Target, an IS200/IS605 family transposase from Aeromonas caviae (possibly a single domain): SRHAAYALHVHLVFITKYRKPILGDLHHASFSQCAAEVCRDFGAELKECDGEADHVHMLIEYAPTVQLSVLVISLKAVTSRRLRYDFLDLRGAYSKPVLWT

Starting binder, a nanobody numbered sequentially along its chain: QVQLQESGGGSVQAGGSLRLSCVASGSVSRIYSVDWYRQAPGKQRELVAGINRDGSTYYGDFVKGRFTISRDNAKNTVYLQMDSLKPEDTAVYYCAAFVVSRGTPPYDYWGHGTQVTVSS

Predicted complex (target, then binder):
Amino acid sequence: SRHAAYALHVHLVFITKYRKPILGDLHHASFSQCAAEVCRDFGAELKECDGEADHVHMLIEYAPTVQLSVLVISLKAVTSRRLRYDFLDLRGAYSKPVLWT
Amino acid sequence: QVQLQESGGGSVQAGGSLRLSCVASGSVSRIYSVDWYRQAPGKQRELVAGINRDGSTYYGDFVKGRFTISRDNAKNTVYLQMDSLKPEDTAVYYCAAFVVSRGTPPYDYWGHGTQVTVSS
Repeated sequence: SRHAAYALHVHLVFITKYRKPILGDLHHASFSQCAAEVCRDFGAELKECDGEADHVHMLIEYAPTVQLSVLVISLKAVTSRRLRYDFLDLRGAYSKPVLWT
Repeated sequence: QVQLQESGGGSVQAGGSLRLSCVASGSVSRIYSVDWYRQAPGKQRELVAGINRDGSTYYGDFVKGRFTISRDNAKNTVYLQMDSLKPEDTAVYYCAAFVVSRGTPPYDYWGHGTQVTVSS
């Protein structure tokens, strides 16, 4: 039917610029909290969030009405900003204000 | 659209204090964070302090406990309390709002700036 409710899922991987292995446990915890907040703002839900020193992997559940490209850009912008401002070691890792490829 | 109005700048002797205010209007519910930056003549603009929507705060390395950022949500106003001012704090101070919404990429809105001058 036209009004059937259902959820979509996406796997997103954010890779650090130049694949630098700069992400520790505290960075991953902060990322996860921040990403969950952004997802909620979009009416989406962060189901899984893990990764290694050079990347973060997310499983996100979202409604078909969500503009995925805007969600992805917003996740990148917000998490890059939050991590760089909250952690001095990440602030110095790059000459420009970017974190992800 | 978000508009920001800074106030509270002025001249003060070294060791003195000033309180800057940033009043936000427009689509204020979409503001994710409000920051203070400063720019001295011939220098790059640098982060002074910021406050996230959830209330957590962050500071530029040079602040070293001398400045405090705070917020009054009822007035849509963010404050920067600057204590123990030094001549090197002389700069134009700008308020910036980082806006996140579902339909457009994130965007920064900037105020016009307020001059702070600290004399020795």

The site is largely helical. On the target, nonpolar Phe42, Ala77 and Val78 lie alongside acidic Glu37 and Asp41, basic Arg81 and Arg82, and aromatic Tyr85. The binder meets this surface with all three CDR loops and part of its framework. All structures and outcomes here are computed, and none has been measured in a laboratory. Each mutant is made from the running best, initially the starting binder, and compared with it.

The first mutant combines Arg102→Phe and Asp108→Trp in CDR3. Arg102 hydrogen-bonds to the backbone of target Asp41 and rests on target Phe42, while Asp108 forms a salt bridge with target Arg81. The pair is strongly disfavored by the calculation, and no reliable pose emerges. Neither aromatic replacement can supply the original charge, but their effects cannot be separated here.

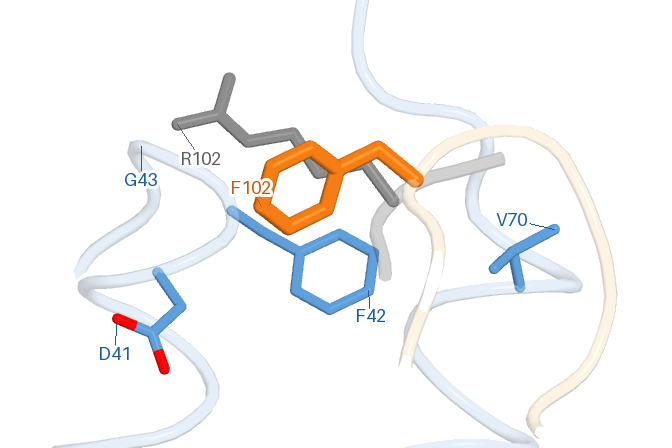
Arg102→Phe near target Asp41, Phe42, Gly43 and Val70, with the old side chain gray, the new one orange and target residues blue. Only one of the repeated predictions is pictured each time, with dashes for its possible hydrogen bonds; a bond that most other predictions lack is treated as absent in the text.

Phe98→Lys replaces a CDR3 ring that lies against target Ala77, Val78 and Arg81. It is expected to reduce affinity sharply, and the binder cannot be placed with confidence. Lysine probably suits this spot poorly because it brings a positive charge to a nonpolar patch beside an arginine.

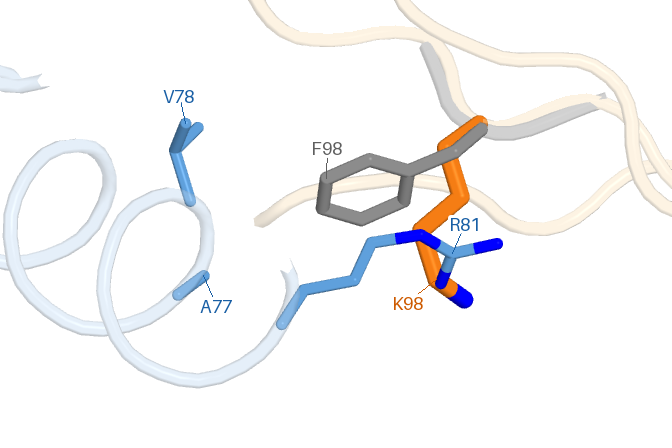
Phe98→Lys, overlaid on the earlier pose, with target Ala77, Val78 and Arg81.

In CDR1, Tyr32→Phe removes the hydroxyl from a residue that contacts target Val78 and hydrogen-bonds to target Arg82. Predicted affinity is essentially unchanged, and Tyr32 stays. The phenylalanine sits against target Glu37, Val38, Asp41 and Val78, while binder Asn52 replaces Ser56 as a hydrogen-bond partner of Arg82. The hydroxyl appears dispensable when the ring remains.

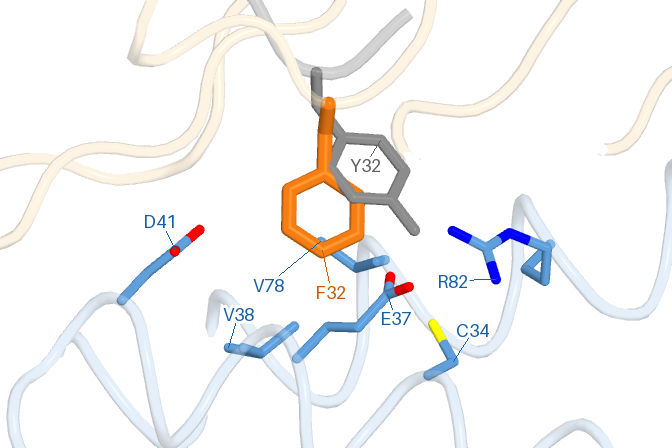
Tyr32→Phe among target Cys34, Glu37, Val38, Asp41, Val78 and Arg82.

Ser56→Tyr enlarges a CDR2 residue that hydrogen-bonds to target Arg82. The calculation disfavors it heavily and finds no dependable binding mode. Since the previous mutant loses that hydrogen bond at no apparent cost, the bulk of the ring is the likelier problem.

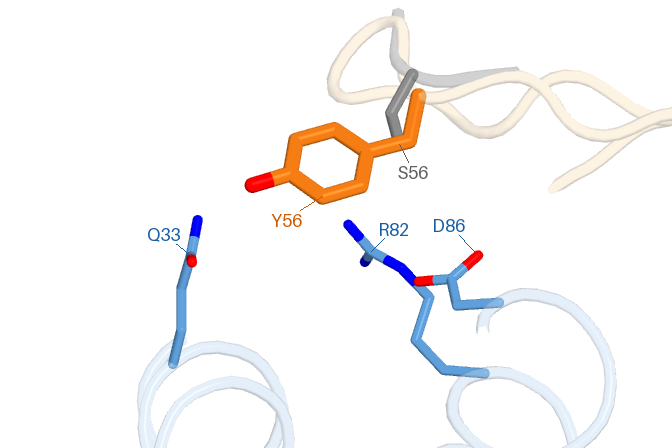
Ser56→Tyr, overlaid on the earlier pose, with target Gln33, Arg82 and Asp86.

The next mutant pairs Tyr58→Met in CDR2 with Arg102→Phe. Tyr58 lies on target Tyr85, and Arg102 engages target Asp41 and Phe42. The calculation is indifferent to the pair, which is not kept. The pose shifts, with Met58 touching target Arg84, Tyr85 and Arg91, and Phe102 resting on Asp41. Binder Ser33 and Asp35 leave target Arg81 for Tyr85, which trades its hydrogen bond to binder Tyr37 for bonds to Asp35 and the Ile51 backbone. Phe102 can therefore be accommodated in this setting, which casts suspicion on Asp108→Trp in the first mutant without proving it responsible.

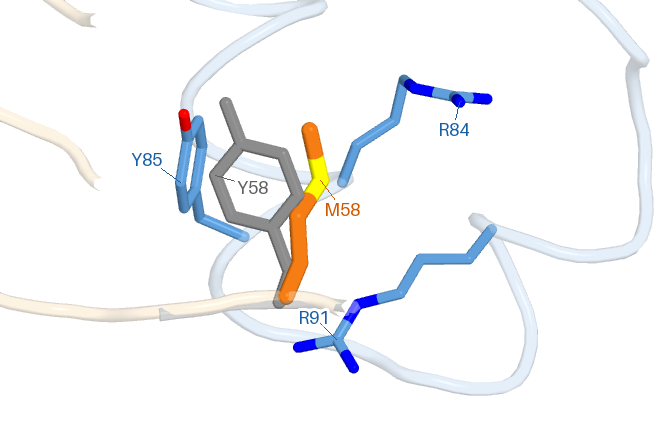
Tyr58→Met with target Arg84, Tyr85 and Arg91, the old binder overlaid on the new pose.

Val100→Leu lengthens a CDR3 side chain that only grazes target Phe42, Ser74 and Val78. A large loss of affinity is expected, and the pose becomes uncertain. Light contact need not mean spare room: leucine may crowd the target or disturb a loop shape that β-branched valine supports.

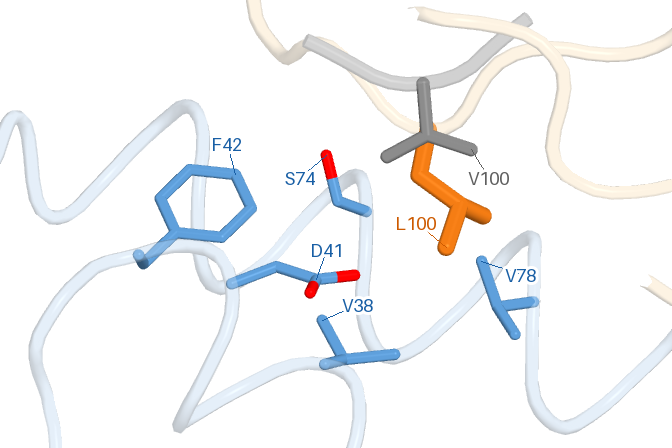
Val100→Leu, overlaid on the earlier pose, with target Val38, Asp41, Phe42, Ser74 and Val78.

Ser101→Ile and Pro105→Val are made together in CDR3. Ser101 brushes target Phe42, Val70 and Ser74, and Pro105 lightly touches target Ile73. This mutant is strongly disfavored and yields no trustworthy complex. Added bulk at 101 or the loss of proline's backbone constraint could be responsible.

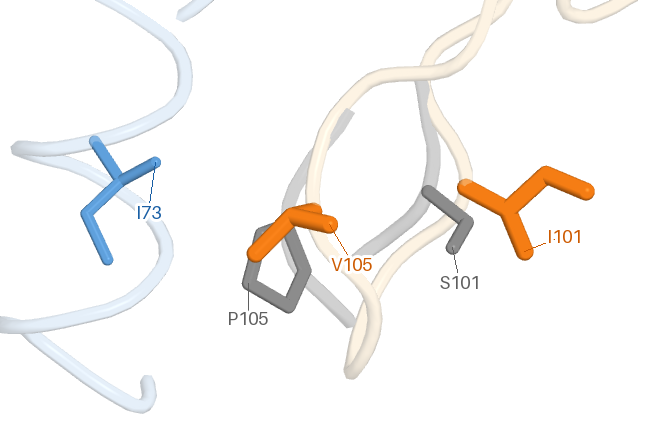
Ser101→Ile and Pro105→Val, with target Ile73.

Thr104→Ala and Pro106→Ser alter the same loop. Thr104 makes marginal contact with target Val70, whereas Pro106 sits against target Ser74 and Ala77. The pair is expected to reduce affinity greatly, leaving no convincing pose. Replacing the well-packed proline is the more obvious suspect, although this mutant does not isolate it.

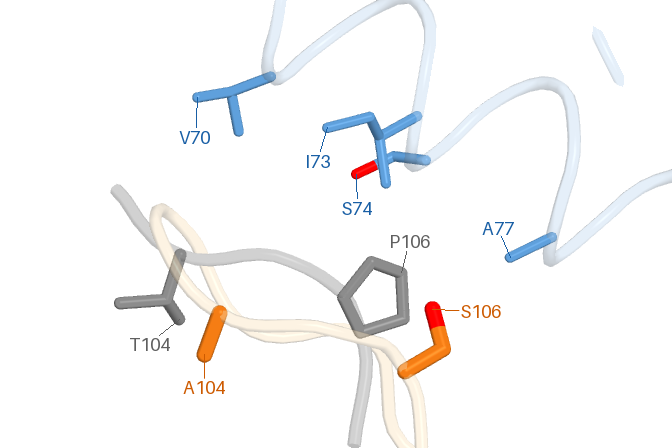
Thr104→Ala and Pro106→Ser near target Val70, Ile73, Ser74 and Ala77.

Phe98→Ile puts an aliphatic side chain where the ring covers target Ala77, Val78 and Arg81. The calculation disfavors it by a wide margin and cannot settle on a pose. Both lysine and isoleucine fare badly, so the position seems to need the size and flat shape of the ring as well as its nonpolar character.

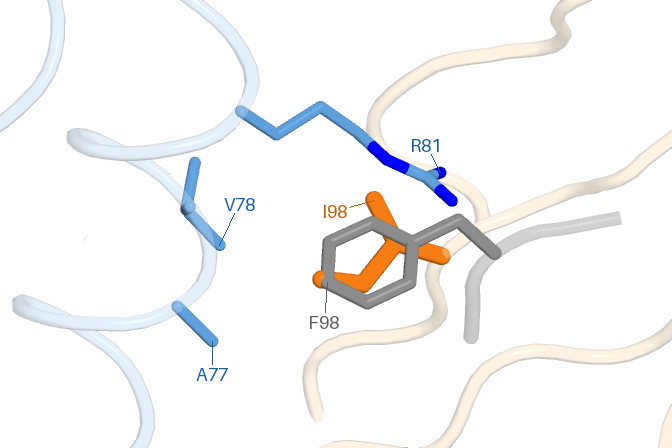
Phe98→Ile beside target Ala77, Val78 and Arg81.

Tyr58→Leu, tested alone, replaces the ring that rests on target Tyr85. Expected affinity stays about level, and the change is not adopted. Leucine contacts target Tyr85 and Arg91. Binder Ser33 and Asp35 release target Arg81, and binder Asn52 loses its packing on target Arg82. In exchange, Asp35 hydrogen-bonds to Tyr85 and binder Pro106 reaches target Ile73. Together with the methionine mutant, this suggests that a sizeable nonpolar side chain suffices at 58.

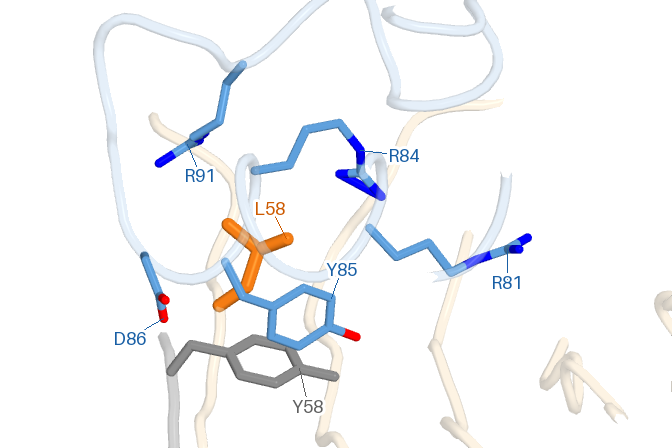
Tyr58→Leu with target Arg81, Arg84, Tyr85, Asp86 and Arg91.

Pro106→Leu and Asp108→Trp replace the proline on target Ser74 and Ala77 and the acidic partner of target Arg81. Predicted affinity falls steeply, and no reliable arrangement is found. The mutant gives up both a loop constraint and a salt bridge while adding bulk, and any of these may contribute.

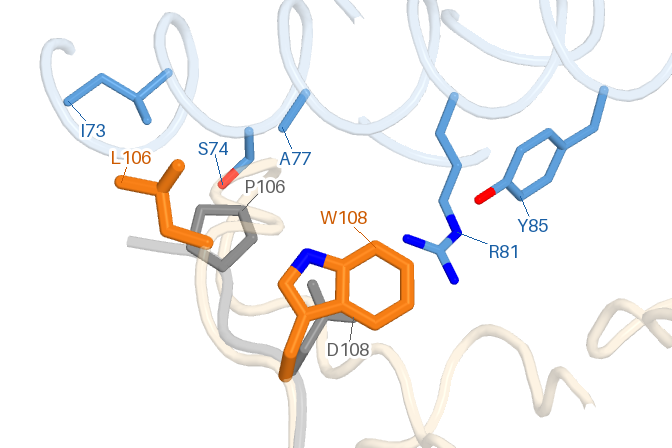
Pro106→Leu and Asp108→Trp, overlaid on the earlier pose, with target Ile73, Ser74, Ala77, Arg81 and Tyr85.

Ser101→Thr and Thr104→Ser add a methyl group at one CDR3 position and remove one at another. Ser101 skims target Phe42, Val70 and Ser74, and Thr104 skims Val70. The pair is expected to enhance affinity and becomes the running best. Thr101 keeps the same light contacts, and Ser104 now also brushes Ser74. These small differences do not explain the gain, and neither change can be credited alone.

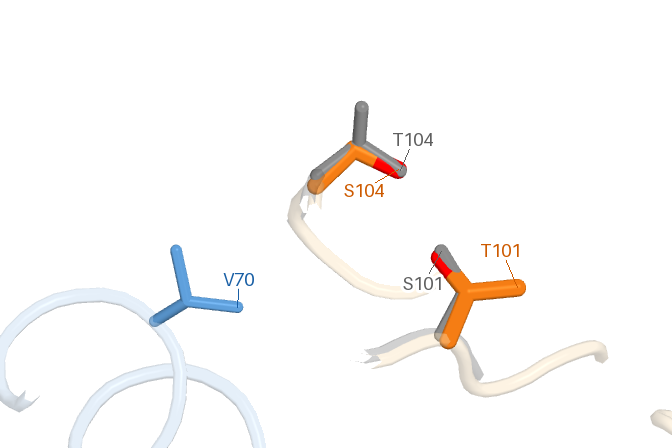
Ser101→Thr and Thr104→Ser near target Val70.

On this background, Pro106→Ser alone replaces the ring that contacts target Ser74 and Ala77. It is strongly disfavored, with no credible pose. This change could thus have been enough to account for the earlier result with Thr104→Ala. Serine probably offers too little nonpolar surface and too much backbone freedom.

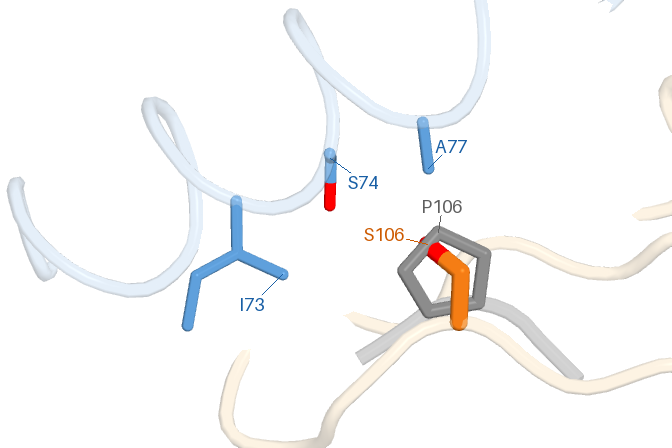
Pro106→Ser with target Ile73, Ser74 and Ala77.

Arg53→Lys keeps the charge of a CDR2 residue that forms a salt bridge with target Asp41. A large reduction in affinity is expected. Lysine still makes that salt bridge, so the contacts do not account for the loss. Arginine's broader guanidinium group may fit the acidic patch at target Glu37 and Asp41 better.

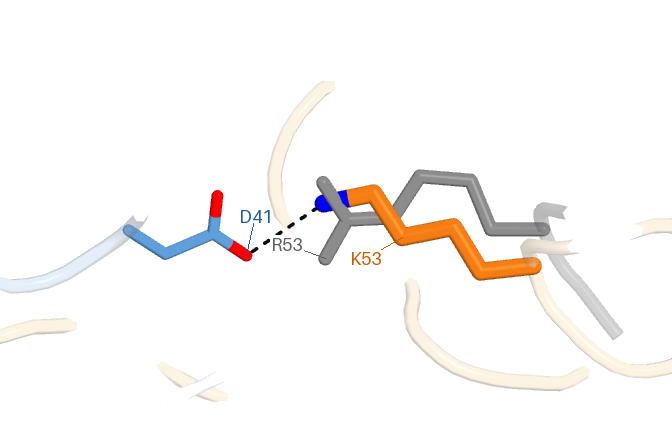
Arg53→Lys opposite target Asp41.

Gly103→Thr adds a side chain at a CDR3 position that just reaches target Gln67 and Val70. The calculation favors it, and it joins the running best. Threonine touches the same residues just as lightly, so new packing is not an evident cause. Replacing flexible glycine may help hold the loop in its bound shape.

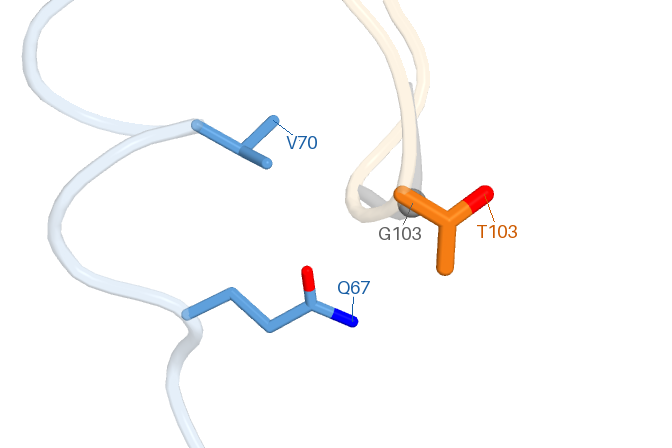
Gly103→Thr near target Gln67 and Val70.

Phe98→Asn and Pro106→Ala shrink two residues that meet at target Ala77, with Phe98 also covering target Val78 and Arg81, and Pro106 touching target Ser74. The mutant is expected to reduce affinity severely, and its placement is unreliable. Lost nonpolar contact is a plausible cause, though the share of each change is unknown.

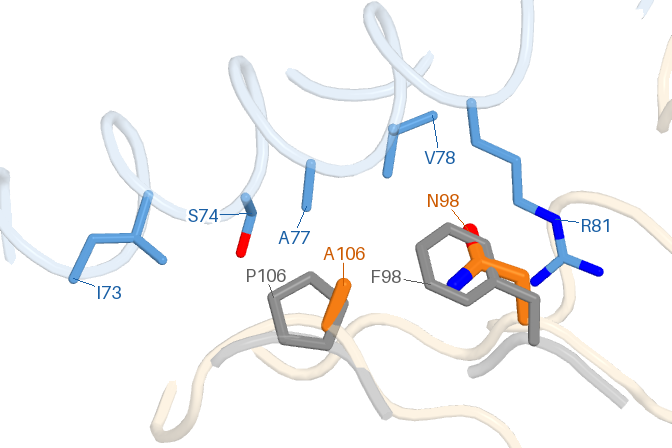
Phe98→Asn and Pro106→Ala with target Ile73, Ser74, Ala77, Val78 and Arg81.

Pro106→Val places a nonpolar residue of similar size at the contact with target Ser74 and Ala77. The calculation strongly disfavors it. Valine retains both contacts, and binder Asn52 gains a hydrogen bond to target Asp86, but binder Pro105 no longer packs against target Ile73. Taken with the serine result, this suggests that proline matters for shaping the loop and positioning its neighbor.

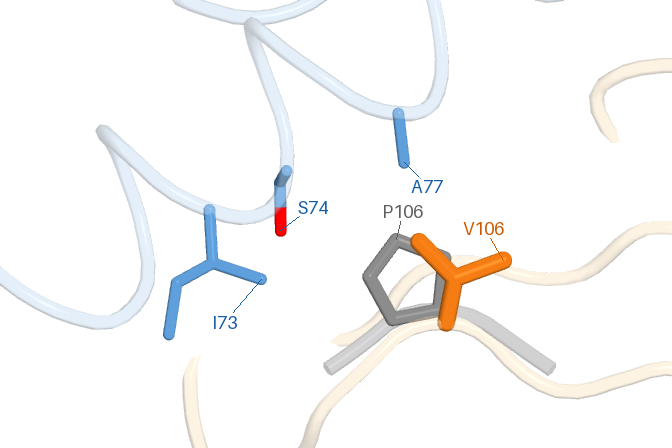
Pro106→Val with target Ile73, Ser74 and Ala77.

Asn52→Tyr enlarges a CDR2 residue that lies against target Arg82. It is expected to enhance affinity substantially and is carried into the running best. Tyrosine keeps the Arg82 contact and extends to target Asp86, which it both packs against and hydrogen-bonds to. A broad ring beside the arginine, tipped with a hydroxyl that can reach the carboxylate, probably explains the gain.

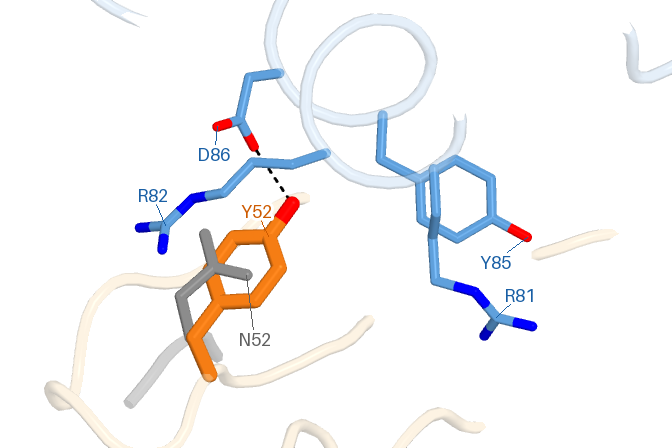
Asn52→Tyr with target Arg81, Arg82, Tyr85 and Asp86.

Tyr107→Glu changes a CDR3 residue with no persistent target contact. The calculation shows no real preference, and Tyr107 is retained. Glutamate also stays clear of the target, which likely explains why so different a side chain has so little effect.

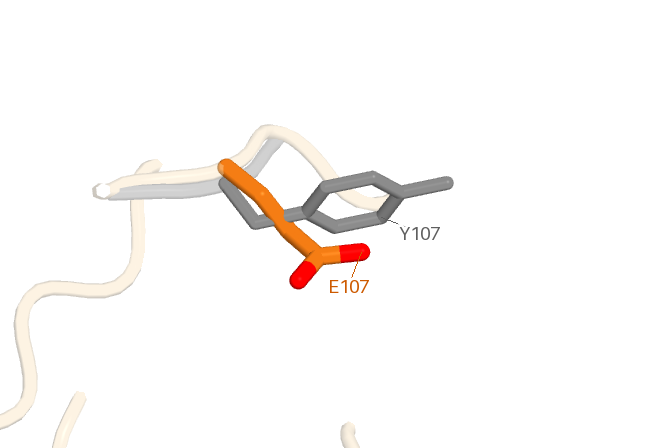
Tyr107→Glu, with no target residue close enough to be drawn.

The best design overall carries Asn52→Tyr, Ser101→Thr, Gly103→Thr and Thr104→Ser. Its interface is modelled with confidence, and the calculation favors it greatly over the starting binder.

Its sequence is: QVQLQESGGGSVQAGGSLRLSCVASGSVSRIYSVDWYRQAPGKQRELVAGIYRDGSTYYGDFVKGRFTISRDNAKNTVYLQMDSLKPEDTAVYYCAAFVVTRTSPPYDYWGHGTQVTVSS

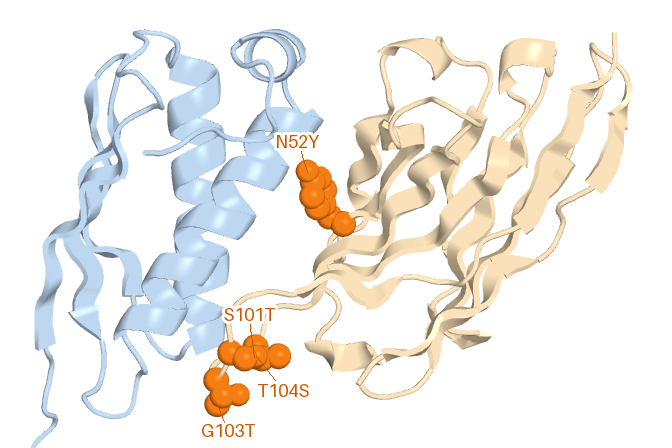
The whole final complex, with the target pale blue, the binder pale orange and side chains that differ from the start as orange spheres.

For this target, the predictions favor a binder that covers the helical patch at Ile73, Ser74, Ala77 and Val78 with phenylalanine at 98 and proline at 106, supported by Pro105 and a compact valine at 100. The neighboring loop positions do best with small hydroxyl-bearing residues: Thr101, Thr103 and Ser104. In CDR2, the predictions favor tyrosine at 52 to span target Arg82 and Asp86, arginine at 53 to pair with target Glu37 and Asp41, and small serine at 56.

Complementary charges complete the modelled interface. Binder Asp35 and Asp108 pair with target Arg81, Asp54 with target Arg82, and Asp61 with target Arg91, although none of these acids is tested alone. Binder Tyr37, Leu47 and Tyr58 surround target Tyr85. There is latitude for either tyrosine or phenylalanine at 32, for a large nonpolar residue at 58, and for glutamate at 107. The predictions argue against replacing Phe98 or Pro106, adding bulk at 56 or 100, substituting lysine for Arg53, and the tested combinations that place tryptophan at 108.